User: The target is phosphopantothenate--cysteine ligase 2 from rice: MAADPTTGGGEAESFFRAAPPLRDQDRVAGDLADFVARHSGSGGGGRLAGVVCVTSGGTTVPLEQRCVRYIDNFSSGQRGAASTEYFLKAGYAVIFIYRRGSKQPYCRFLPEDSFLDLFELGEESDIQVPESHAAVVKTAIRNYRKAIDEGLLLKLPFTTIFEYLQLLQMVGTAMNCLGRQGMFYLAAAVSDFYVPWESMAKHKIESASGPLNMQLNQVPKMLFILRKQWAPSAFCVSFKLETDPDILLQKAEAALRKYGMNVVVANELANYKDVVVMVTSNGRTTVRRPSKEDDVEEQLIDLLVEMHSEHIMQLNQDVHKLT

The starting binder is this nanobody: EVQLVESGGGVVQPGGSLRLSCAASGFTFSTYALYWYRQAAGIERELIASIYRGGDTNYVDSVKGRFTISRDNSENTMYLQMNSLRAEDTGLYYCATPYWLSGEYEDYWGQGTLVTVSS

The predicted pose of the binder on its target:
Amino acid sequence: MAADPTTGGGEAESFFRAAPPLRDQDRVAGDLADFVARHSGSGGGGRLAGVVCVTSGGTTVPLEQRCVRYIDNFSSGQRGAASTEYFLKAGYAVIFIYRRGSKQPYCRFLPEDSFLDLFELGEESDIQVPESHAAVVKTAIRNYRKAIDEGLLLKLPFTTIFEYLQLLQMVGTAMNCLGRQGMFYLAAAVSDFYVPWESMAKHKIESASGPLNMQLNQVPKMLFILRKQWAPSAFCVSFKLETDPDILLQKAEAALRKYGMNVVVANELANYKDVVVMVTSNGRTTVRRPSKEDDVEEQLIDLLVEMHSEHIMQLNQDVHKLT
Amino acid sequence: EVQLVESGGGVVQPGGSLRLSCAASGFTFSTYALYWYRQAAGIERELIASIYRGGDTNYVDSVKGRFTISRDNSENTMYLQMNSLRAEDTGLYYCATPYWLSGEYEDYWGQGTLVTVSS
């Protein structure tokens, strides 16, 4: 029963070495460094409650280097977008790692398929918002602009599993200096398997002679690496979604222990908007929204903020380990 | 350092009662949730009761209505009141708390106190 944990360090190094380069890596690194520096020194005299990395949406696995076809781990991004709004309300700065095209903070209620309905042409071709949408649009613009202009929200887009994990490594490494004030809220639906980049070129060569065959490698255990190497002091929250309620909580408890998470949020697919269960090594807390007009994320984030505050205060009790 | 010391175990007849105590030291007691586990011979430890920072409790079905978990933050002590004891309740009872130390997440355990329910 007592076994050495498998580190996966060699697999992670191989994954990143073989991955295609992250587009705009230098600009992303600069933006991230500036964001973390701004929030590590308590800017402007106010107290910042913490810094959280929220991941949202689902990753794709490209099947070709010129990616026309891919495997998609679909997620709308609703959980991550809503949670980001509540973290910002609670006084957090947020790094939002999101799937391109997924739900965005402050935009969850706007008509996606009918975007032009938000606008009409007035006299002299002025663009304006009809009265039927004016209040919703004004609120969305005000909240979004405040978050961006005050430097409280940094948005980092991904599409592929390669981009996702490269961004997570960069953010995890950058947030290490925040210690216990950092939180990871890992709500993205992340692929378990991928096609190595070099293998895709090999597959193209062989397709002219018959059926296309591809081998999928397991994605390295990045939650373990995040917890052990990149940001070991951070408060980490992950998610578990199951269709079978009889095994959901057992799997959430197992994930908690396996990866050393502070909280695993357990969801049943049938009712994930209405109720979640927060699982910690000391028990379970059920969170229910009061009505269908409310977000379950509001109380969830309130409770996580309280737990994170307790995590931060544990710093003084670490003194005997610092010699 | 974190220490948890269980006491109050003993031999009791079916239908009887016992009160277990868990004395804690080395951490800020009031900020953490606490829980009781039991372990019957040859079986893995089973979580049976939890008490959270805010006072909310949770129980497994087999002990609901018979066991009551409580805490006294002024004395850094958690309790388990066990009523209507059955032979199936025989085992070692452990208190535990999750604790973050130097970036590592660990459950801290006591050594256990033995409860034997026999006629």
């Amino acid at each position: 029963m007592a076994a050495d944990p498998t580190t996966g360090g060699g697999e992670a190094e191989s994954f990143f070495r073989a991955a295609p380069p992250l587009r705009d890596q230098d600009r992303v690194a600069g933006d991230l460094a500036d964001f973390v520096a701004r929030h590590s020194g308590s800017g402007g005299g106010g107290r910042l409650a913490g810094v959280v990395c929220v991941t949202s949406g689902g990753t794709t696995v490209p099947l070709e280097q010129r990616c026309v076809r891919y495997i998609d781990n679909f997620s709308s991004g609703q959980r991550g977008a809503a949670s980001t709004e509540y973290f910002l309300k609670a006084g957090y700065a947020v790094i939002f790692i999101y799937r391109r095209g997924s739900k965005q903070p402050y935009c969850r209620f706007l008509p996606e398929d009918s975007f032009l309905d938000l606008f009409e042409l007035g006299e002299e071709s002025d663009i304006q918002v009809p009265e039927s949408h004016a209040a919703v649009v004004k609120t969305a613009i005000r909240n979004y602009r405040k978050a961006i202009d005050e430097g409280l929200l940094l948005k980092l887009p991904f599409t592929t599993i390669f981009e996702y994990l490269q961004l997570l490594q960069m953010v995890g490494t950058a947030m290490n200096c925040l210690g216990r004030q950092g939180m990871f809220y890992l709500a993205a639906a992340v692929s378990d398997f991928y096609v190595p980049w070099e293998s895709m070129a090999k597959h193209k060569i062989e397709s002219a002679s018959g059926p296309l065959n591809m081998q999928l490698n397991q994605v390295p255990k990045m939650l373990f690496i995040l917890r052990k190497q990149w940001a070991p002091s951070a408060f980490c929250v992950s998610f578990k979604l199951e269709t079978d309620p009889d095994i959901l909580l057992q799997k959430a408890e197992a994930a908690l222990r396996k990866y050393g998470m502070n909280v695993v949020v357990a969801n049943e697919l049938a009712n994930y908007k209405d109720v979640v269960v927060m699982v910690t090594s000391n028990g379970r807390t059920t969170v229910r929204r009061p009505s269908k007009e409310d977000d379950v994320e509001e109380q969830l984030i309130d409770l996580l903020v309280e737990m994170h505050s307790e995590h931060i205060m544990q710093l003084n009790q670490d003194v005997h380990k610092l010699t | 350092e974190v220490q948890l010391v269980e006491s109050g175990g003993g031999v009791v007849q079916p239908g009887g009662s016992l009160r277990l105590s868990c004395a804690a030291s080395g951490f800020t007691f009031s900020t953490y949730a606490l829980y009781w586990y039991r372990q019957a011979a040859g079986i893995e430890r089973e979580l049976i009761a939890s008490i959270y920072r805010g006072g909310d409790t949770n129980y497994v079905d087999s002990v609901k209505g018979r066991f009551t978990i409580s805490r006294d933050n002024s004395e850094n002590t958690m309790y388990l009141q066990m009523n209507s004891l059955r032979a199936e309740d025989t085992g070692l009872y452990y208190c535990a708390t999750p604790y973050w130390l130097s970036g590592e997440y660990e459950d801290y355990w006591g050594q256990g106190t033995l409860v034997t329910v026999s006629s």

Which site is in question?

Advisor: It comprises the target's helical stretch Q25 to R38, loop residues S40 to S42, and another helical stretch, Q169 to A174. Numbering runs sequentially along each chain, without an antibody scheme. Every structure and binding outcome here comes from computation, not experiment.

User: What do the binder substitutions P to S at position 98, L to I at 101 and G to V at 103 do?

Advisor: The mutant scores as poorly as the parent sequence. With or without these CDR3 changes, the nanobody has no reliable placement on the target.

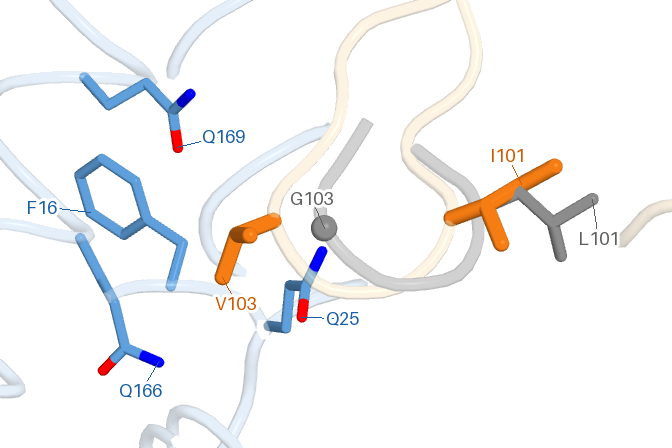
G to V at 103 and L to I at 101 (old side chains gray, new orange), with target F16, Q25, Q166 and Q169 (blue). These views use one predicted model apiece and draw its polar contacts as dashes; the description keeps to bonds found in a majority of the models.

User: And N to Y at position 58, with E to K at 104?

Advisor: It scores equally low. An aromatic ring in CDR2 and a charge reversal in CDR3 leave the pose uncertain.

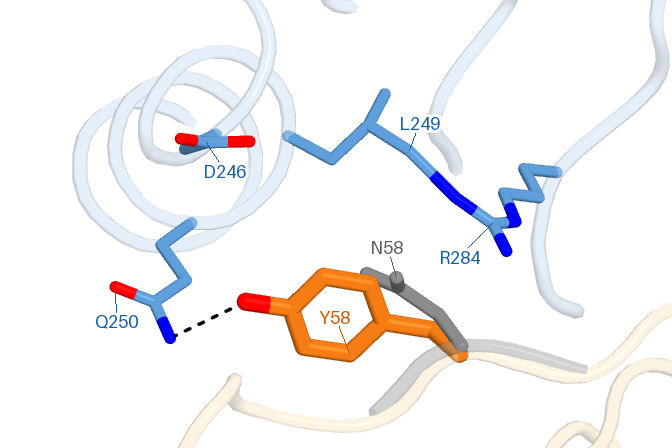
N to Y at 58, with target D246, L249, Q250 and R284.

User: What about G to S at position 54, D to S at 56 and E to K at 104?

Advisor: Again it ties with the parent sequence. Adding two CDR2 serines while removing two acids yields no trustworthy interface.

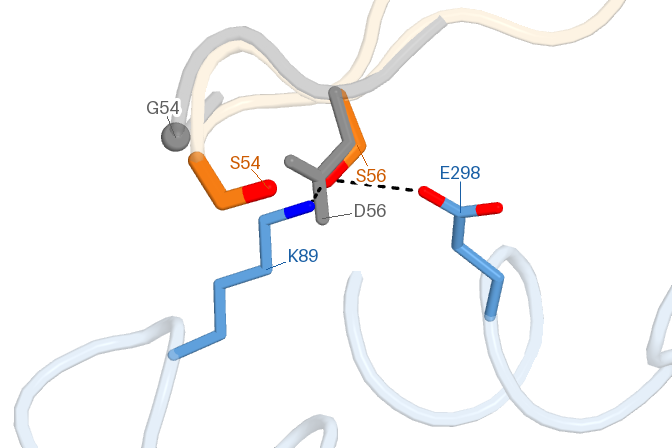
G to S at 54 and D to S at 56, with target K89 and E298.

User: Suppose those substitutions at 56 and 104 come with D to Y at position 107?

Advisor: The score stays just as poor. Removing a third acid, in CDR3, does not settle the docking.

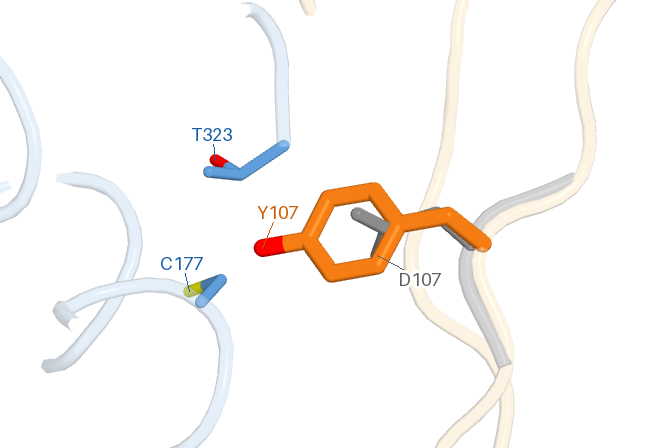
D to Y at 107, with target C177 and T323.

User: And the same pair with T to N at position 31?

Advisor: This scores level too. Swapping polar side chains in CDR1 gives no dependable contacts, so the original remains the parent sequence.

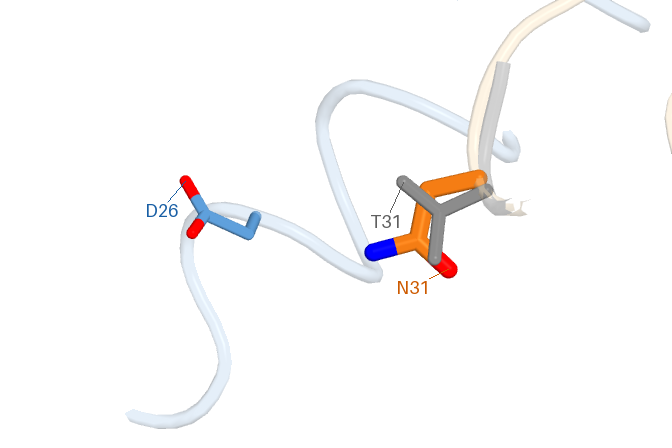
T to N at 31, with target D26.

User: How about A to G at position 33, again with D to S at 56 and E to K at 104?

Advisor: That mutant scores far above the parent sequence and replaces it. In CDR1, the backbone of G33 hydrogen-bonds to target D34. Binder S56 grazes target R38, while K104 makes no lasting contact. The earlier mutants sharing S56 and K104 point to glycine as the difference, perhaps through backbone flexibility, though it is never tested alone.

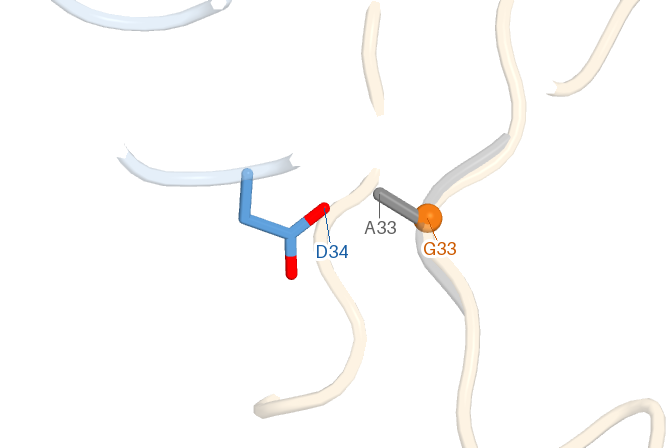
A to G at 33, with target D34.

User: From there, what of G to A at position 33, S to E at 56 and D to Y at 107?

Advisor: It scores far below the parent sequence. The defined pose disappears, along with the backbone bond to target D34.

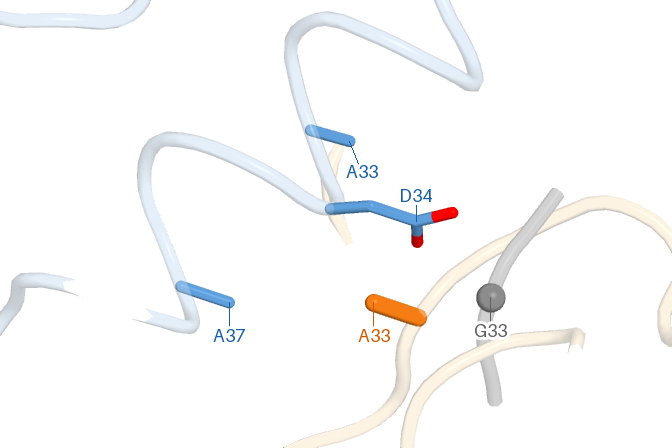
G to A at 33, with target A33, D34 and A37.

User: And only G to A at position 33 and S to E at 56?

Advisor: This also falls far below, with no reliable pose, so the loss does not require tyrosine at 107.

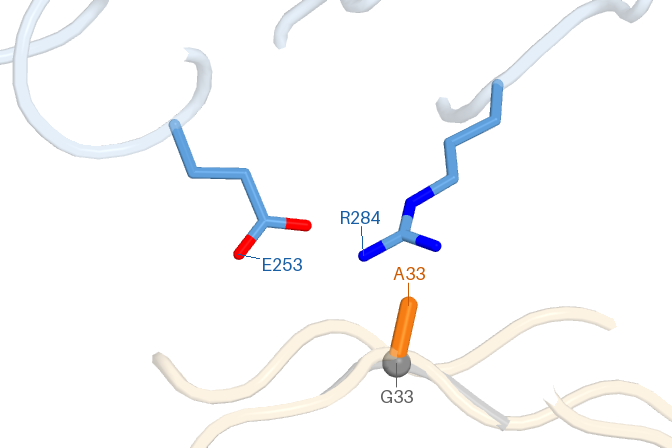
G to A at 33, with target E253 and R284.

User: What about G to A at position 33 with Y to F at 99?

Advisor: Once more the score is far below, and the placement uncertain. Binder Y99 in CDR3 has no stable contact to lose. Alanine at 33, common to all three losses, is the likely cause, and the parent sequence keeps glycine.

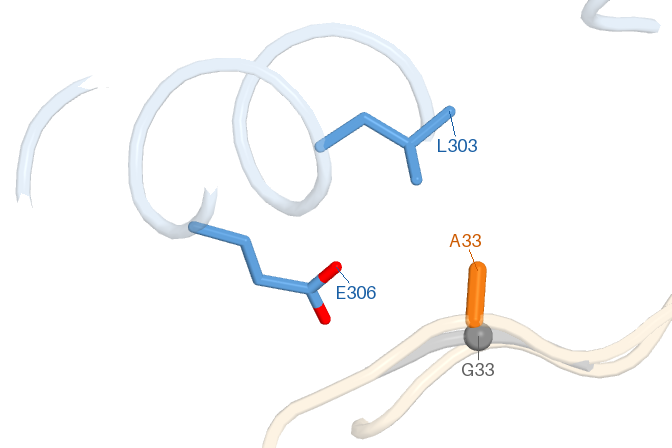
G to A at 33, with target L303 and E306.

User: What happens with T to R at position 31, G to V at 33 and G to K at 55?

Advisor: The mutant scores far above the parent sequence, and all three substitutions carry forward. Where T31 only brushes target D26 and G30, R31 lies against R27 and G30 and forms a salt bridge with target D31, despite R27's nearby positive charge. V33 trades the backbone bond for packing against target D34 and A37. K55 in CDR2 holds no contact.

Elsewhere, binder T28 and Y32 gain hydrogen bonds to target D26, while binder Y35 leaves D34 and A37, and R53 stops packing against G30. No single substitution can take the credit, but valine's fit suggests that size alone does not explain alanine's poor showing.

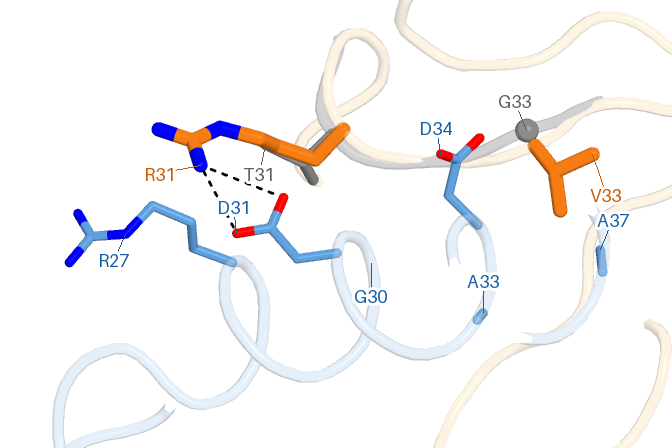
T to R at 31 and G to V at 33, with target R27, G30, D31, D34 and A37.

User: Next, S to D at position 30, G to E at 54, N to K at 58, L to T at 101 and S to G at 102?

Advisor: Scoring slightly above, this becomes the parent sequence. E54 turns a faint touch on target R38 into a salt bridge, although it sits near the acidic D34. N58 hydrogen-bonds to the backbone of target S42, whereas K58 bonds to S42 and the backbone of R38. G102 skims target Q169, and binder D30 and T101 engage nothing steadily. The CDR2 contacts plausibly supply the gain.

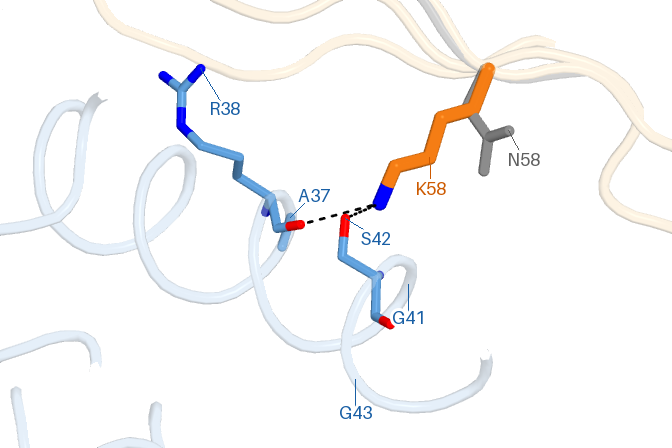
N to K at 58, with target R38, G41 and S42.

User: And T to K at position 101 with Y to W at 105?

Advisor: It scores about level, so the parent sequence stands. In CDR3, Y105 rests against target A29, L32, A33, M170 and A174 and hydrogen-bonds to A29's backbone. The larger tryptophan keeps that packing, adds T173, and bonds instead to T173 and M170's backbone. K101 stays free. Binder W100 loses its packing against A29, and R53 nears the like-charged target R38, possibly offsetting any gain.

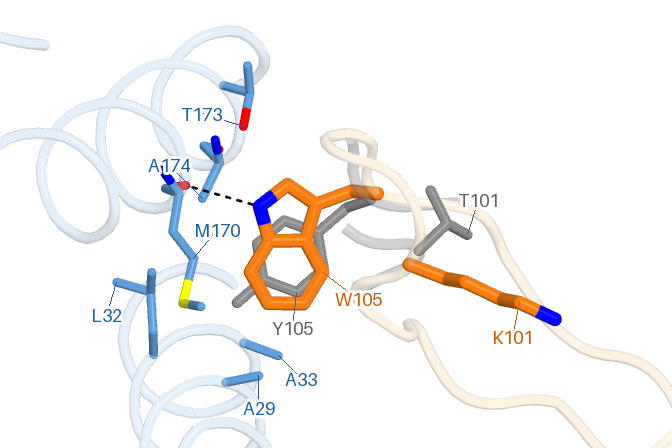
Y to W at 105 and T to K at 101, with target A29, M170 and T173.

User: What if Y to W at position 105 comes with Y to F at 52 and S to T at 56?

Advisor: The score is essentially unchanged. Like tyrosine, F52 lies against target D34, A37 and R38, suggesting that the ring matters more than the hydroxyl. T56 still just grazes R38. W105 makes the same exchange of bonds, and W100 again loses A29.

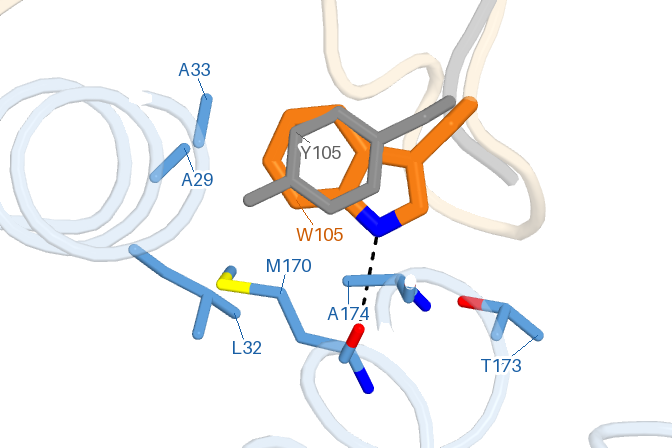
Y to W at 105, with target A29, M170 and T173.

User: And T to K at position 101, G to S at 102 and Y to W at 105?

Advisor: That probably scores below the parent sequence. K101 and W105 together are neutral, which implicates serine. It loses glycine's light touch on target Q169, a thin explanation at best.

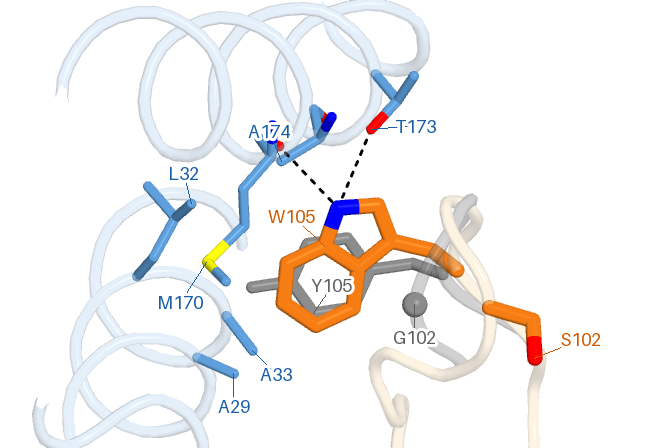
Y to W at 105 and G to S at 102, with target A29, M170 and T173.

User: How about G to E at position 102 with E to V at 106?

Advisor: Mutant and parent sequence score roughly alike. Neither new CDR3 side chain holds on to the target, so the touch on Q169 appears dispensable.

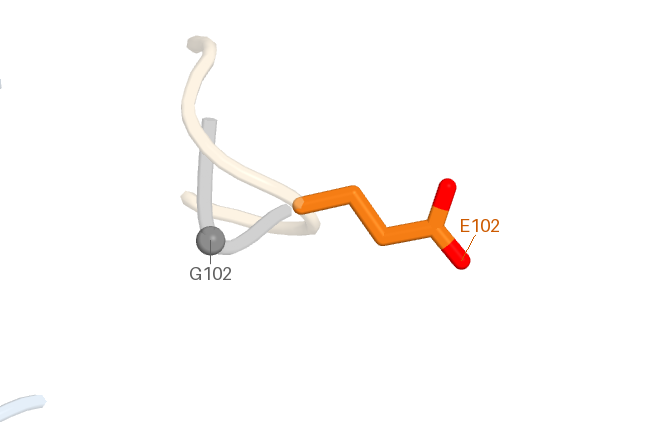
G to E at 102, with no target residue close enough to draw.

User: And G to Y at position 103 alone?

Advisor: It scores about the same, leaving the parent sequence in place. Despite its bulk, tyrosine only skims target Q169 and T173, as glycine does.

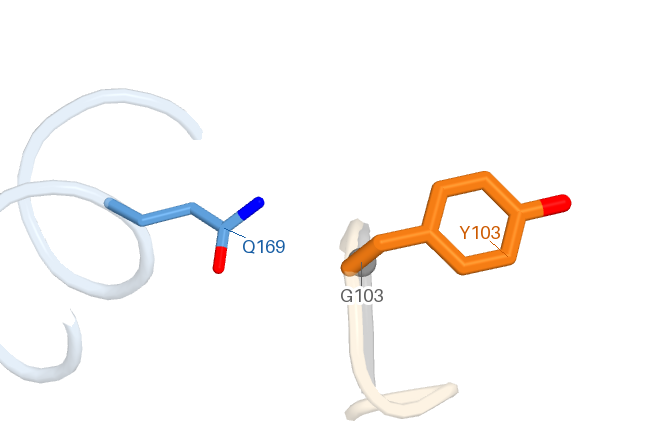
G to Y at 103, with target Q169.

User: What about E to D at position 54, T to K at 101 and Y to W at 105?

Advisor: This scores slightly above the parent sequence and succeeds it. D54 keeps the salt bridge to target R38 without the close approach to D34. W105 again spans both helical stretches, and K101 has no steady partner. Since those two are neutral without D54, the gain points to aspartate, whose shorter side chain presumably eases repulsion.

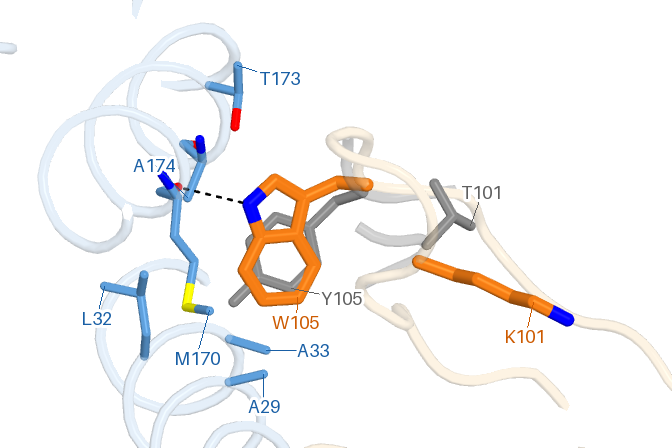
Y to W at 105 and T to K at 101, with target L32, M170 and T173.

User: And D to S at position 30, D to E at 54 and G to E at 102?

Advisor: The mutant lands slightly below the parent sequence. E54 still pairs with target R38 but approaches D34 again, and binder S56 loses its hydrogen bond to R38. Binder positions 30 and 102 make no stable contact either way, so the longer acid is the likeliest cause.

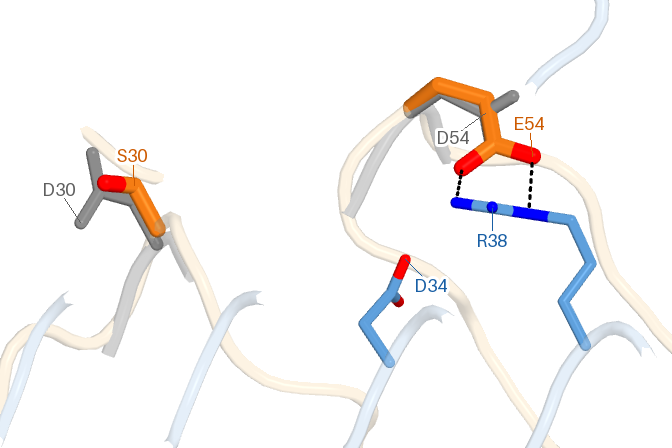
D to E at 54 and D to S at 30, with target D34 and R38.

User: Which design is best overall?

Advisor: The parent sequence carrying D54, K101 and W105, which scores far above the start and has a confidently predicted interface: EVQLVESGGGVVQPGGSLRLSCAASGFTFDRYVLYWYRQAAGIERELIASIYRDKSTKYVDSVKGRFTISRDNSENTMYLQMNSLRAEDTGLYYCATPYWKGGKWEDYWGQGTLVTVSS

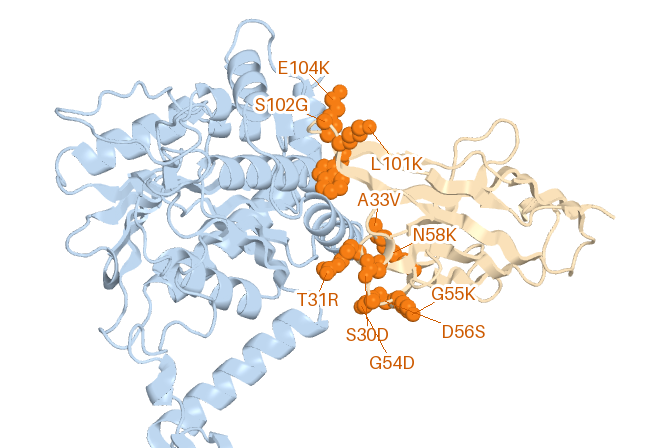
The whole final complex, with the target pale blue, the binder pale orange and side chains differing from the start as orange spheres.

User: So what does this target want from a binder?

Advisor: The predictions favor matched charges alongside nonpolar packing. In CDR1, that means hydrogen-bonding T28 and Y32 at target D26, positive R31 at target D31, and valine at 33 against D34 and A37. In CDR2, they favor an aromatic ring at 52, R53 pairing with target D31, and a short acid at 54 joining S56 at target R38. In CDR3, P98 meets target A33, W100 covers Q25, Q169 and M170, and tyrosine or tryptophan at 105 bridges the helical stretches.

They disfavor alanine at binder position 33 and, mildly, an acid at 54 long enough to crowd target D34.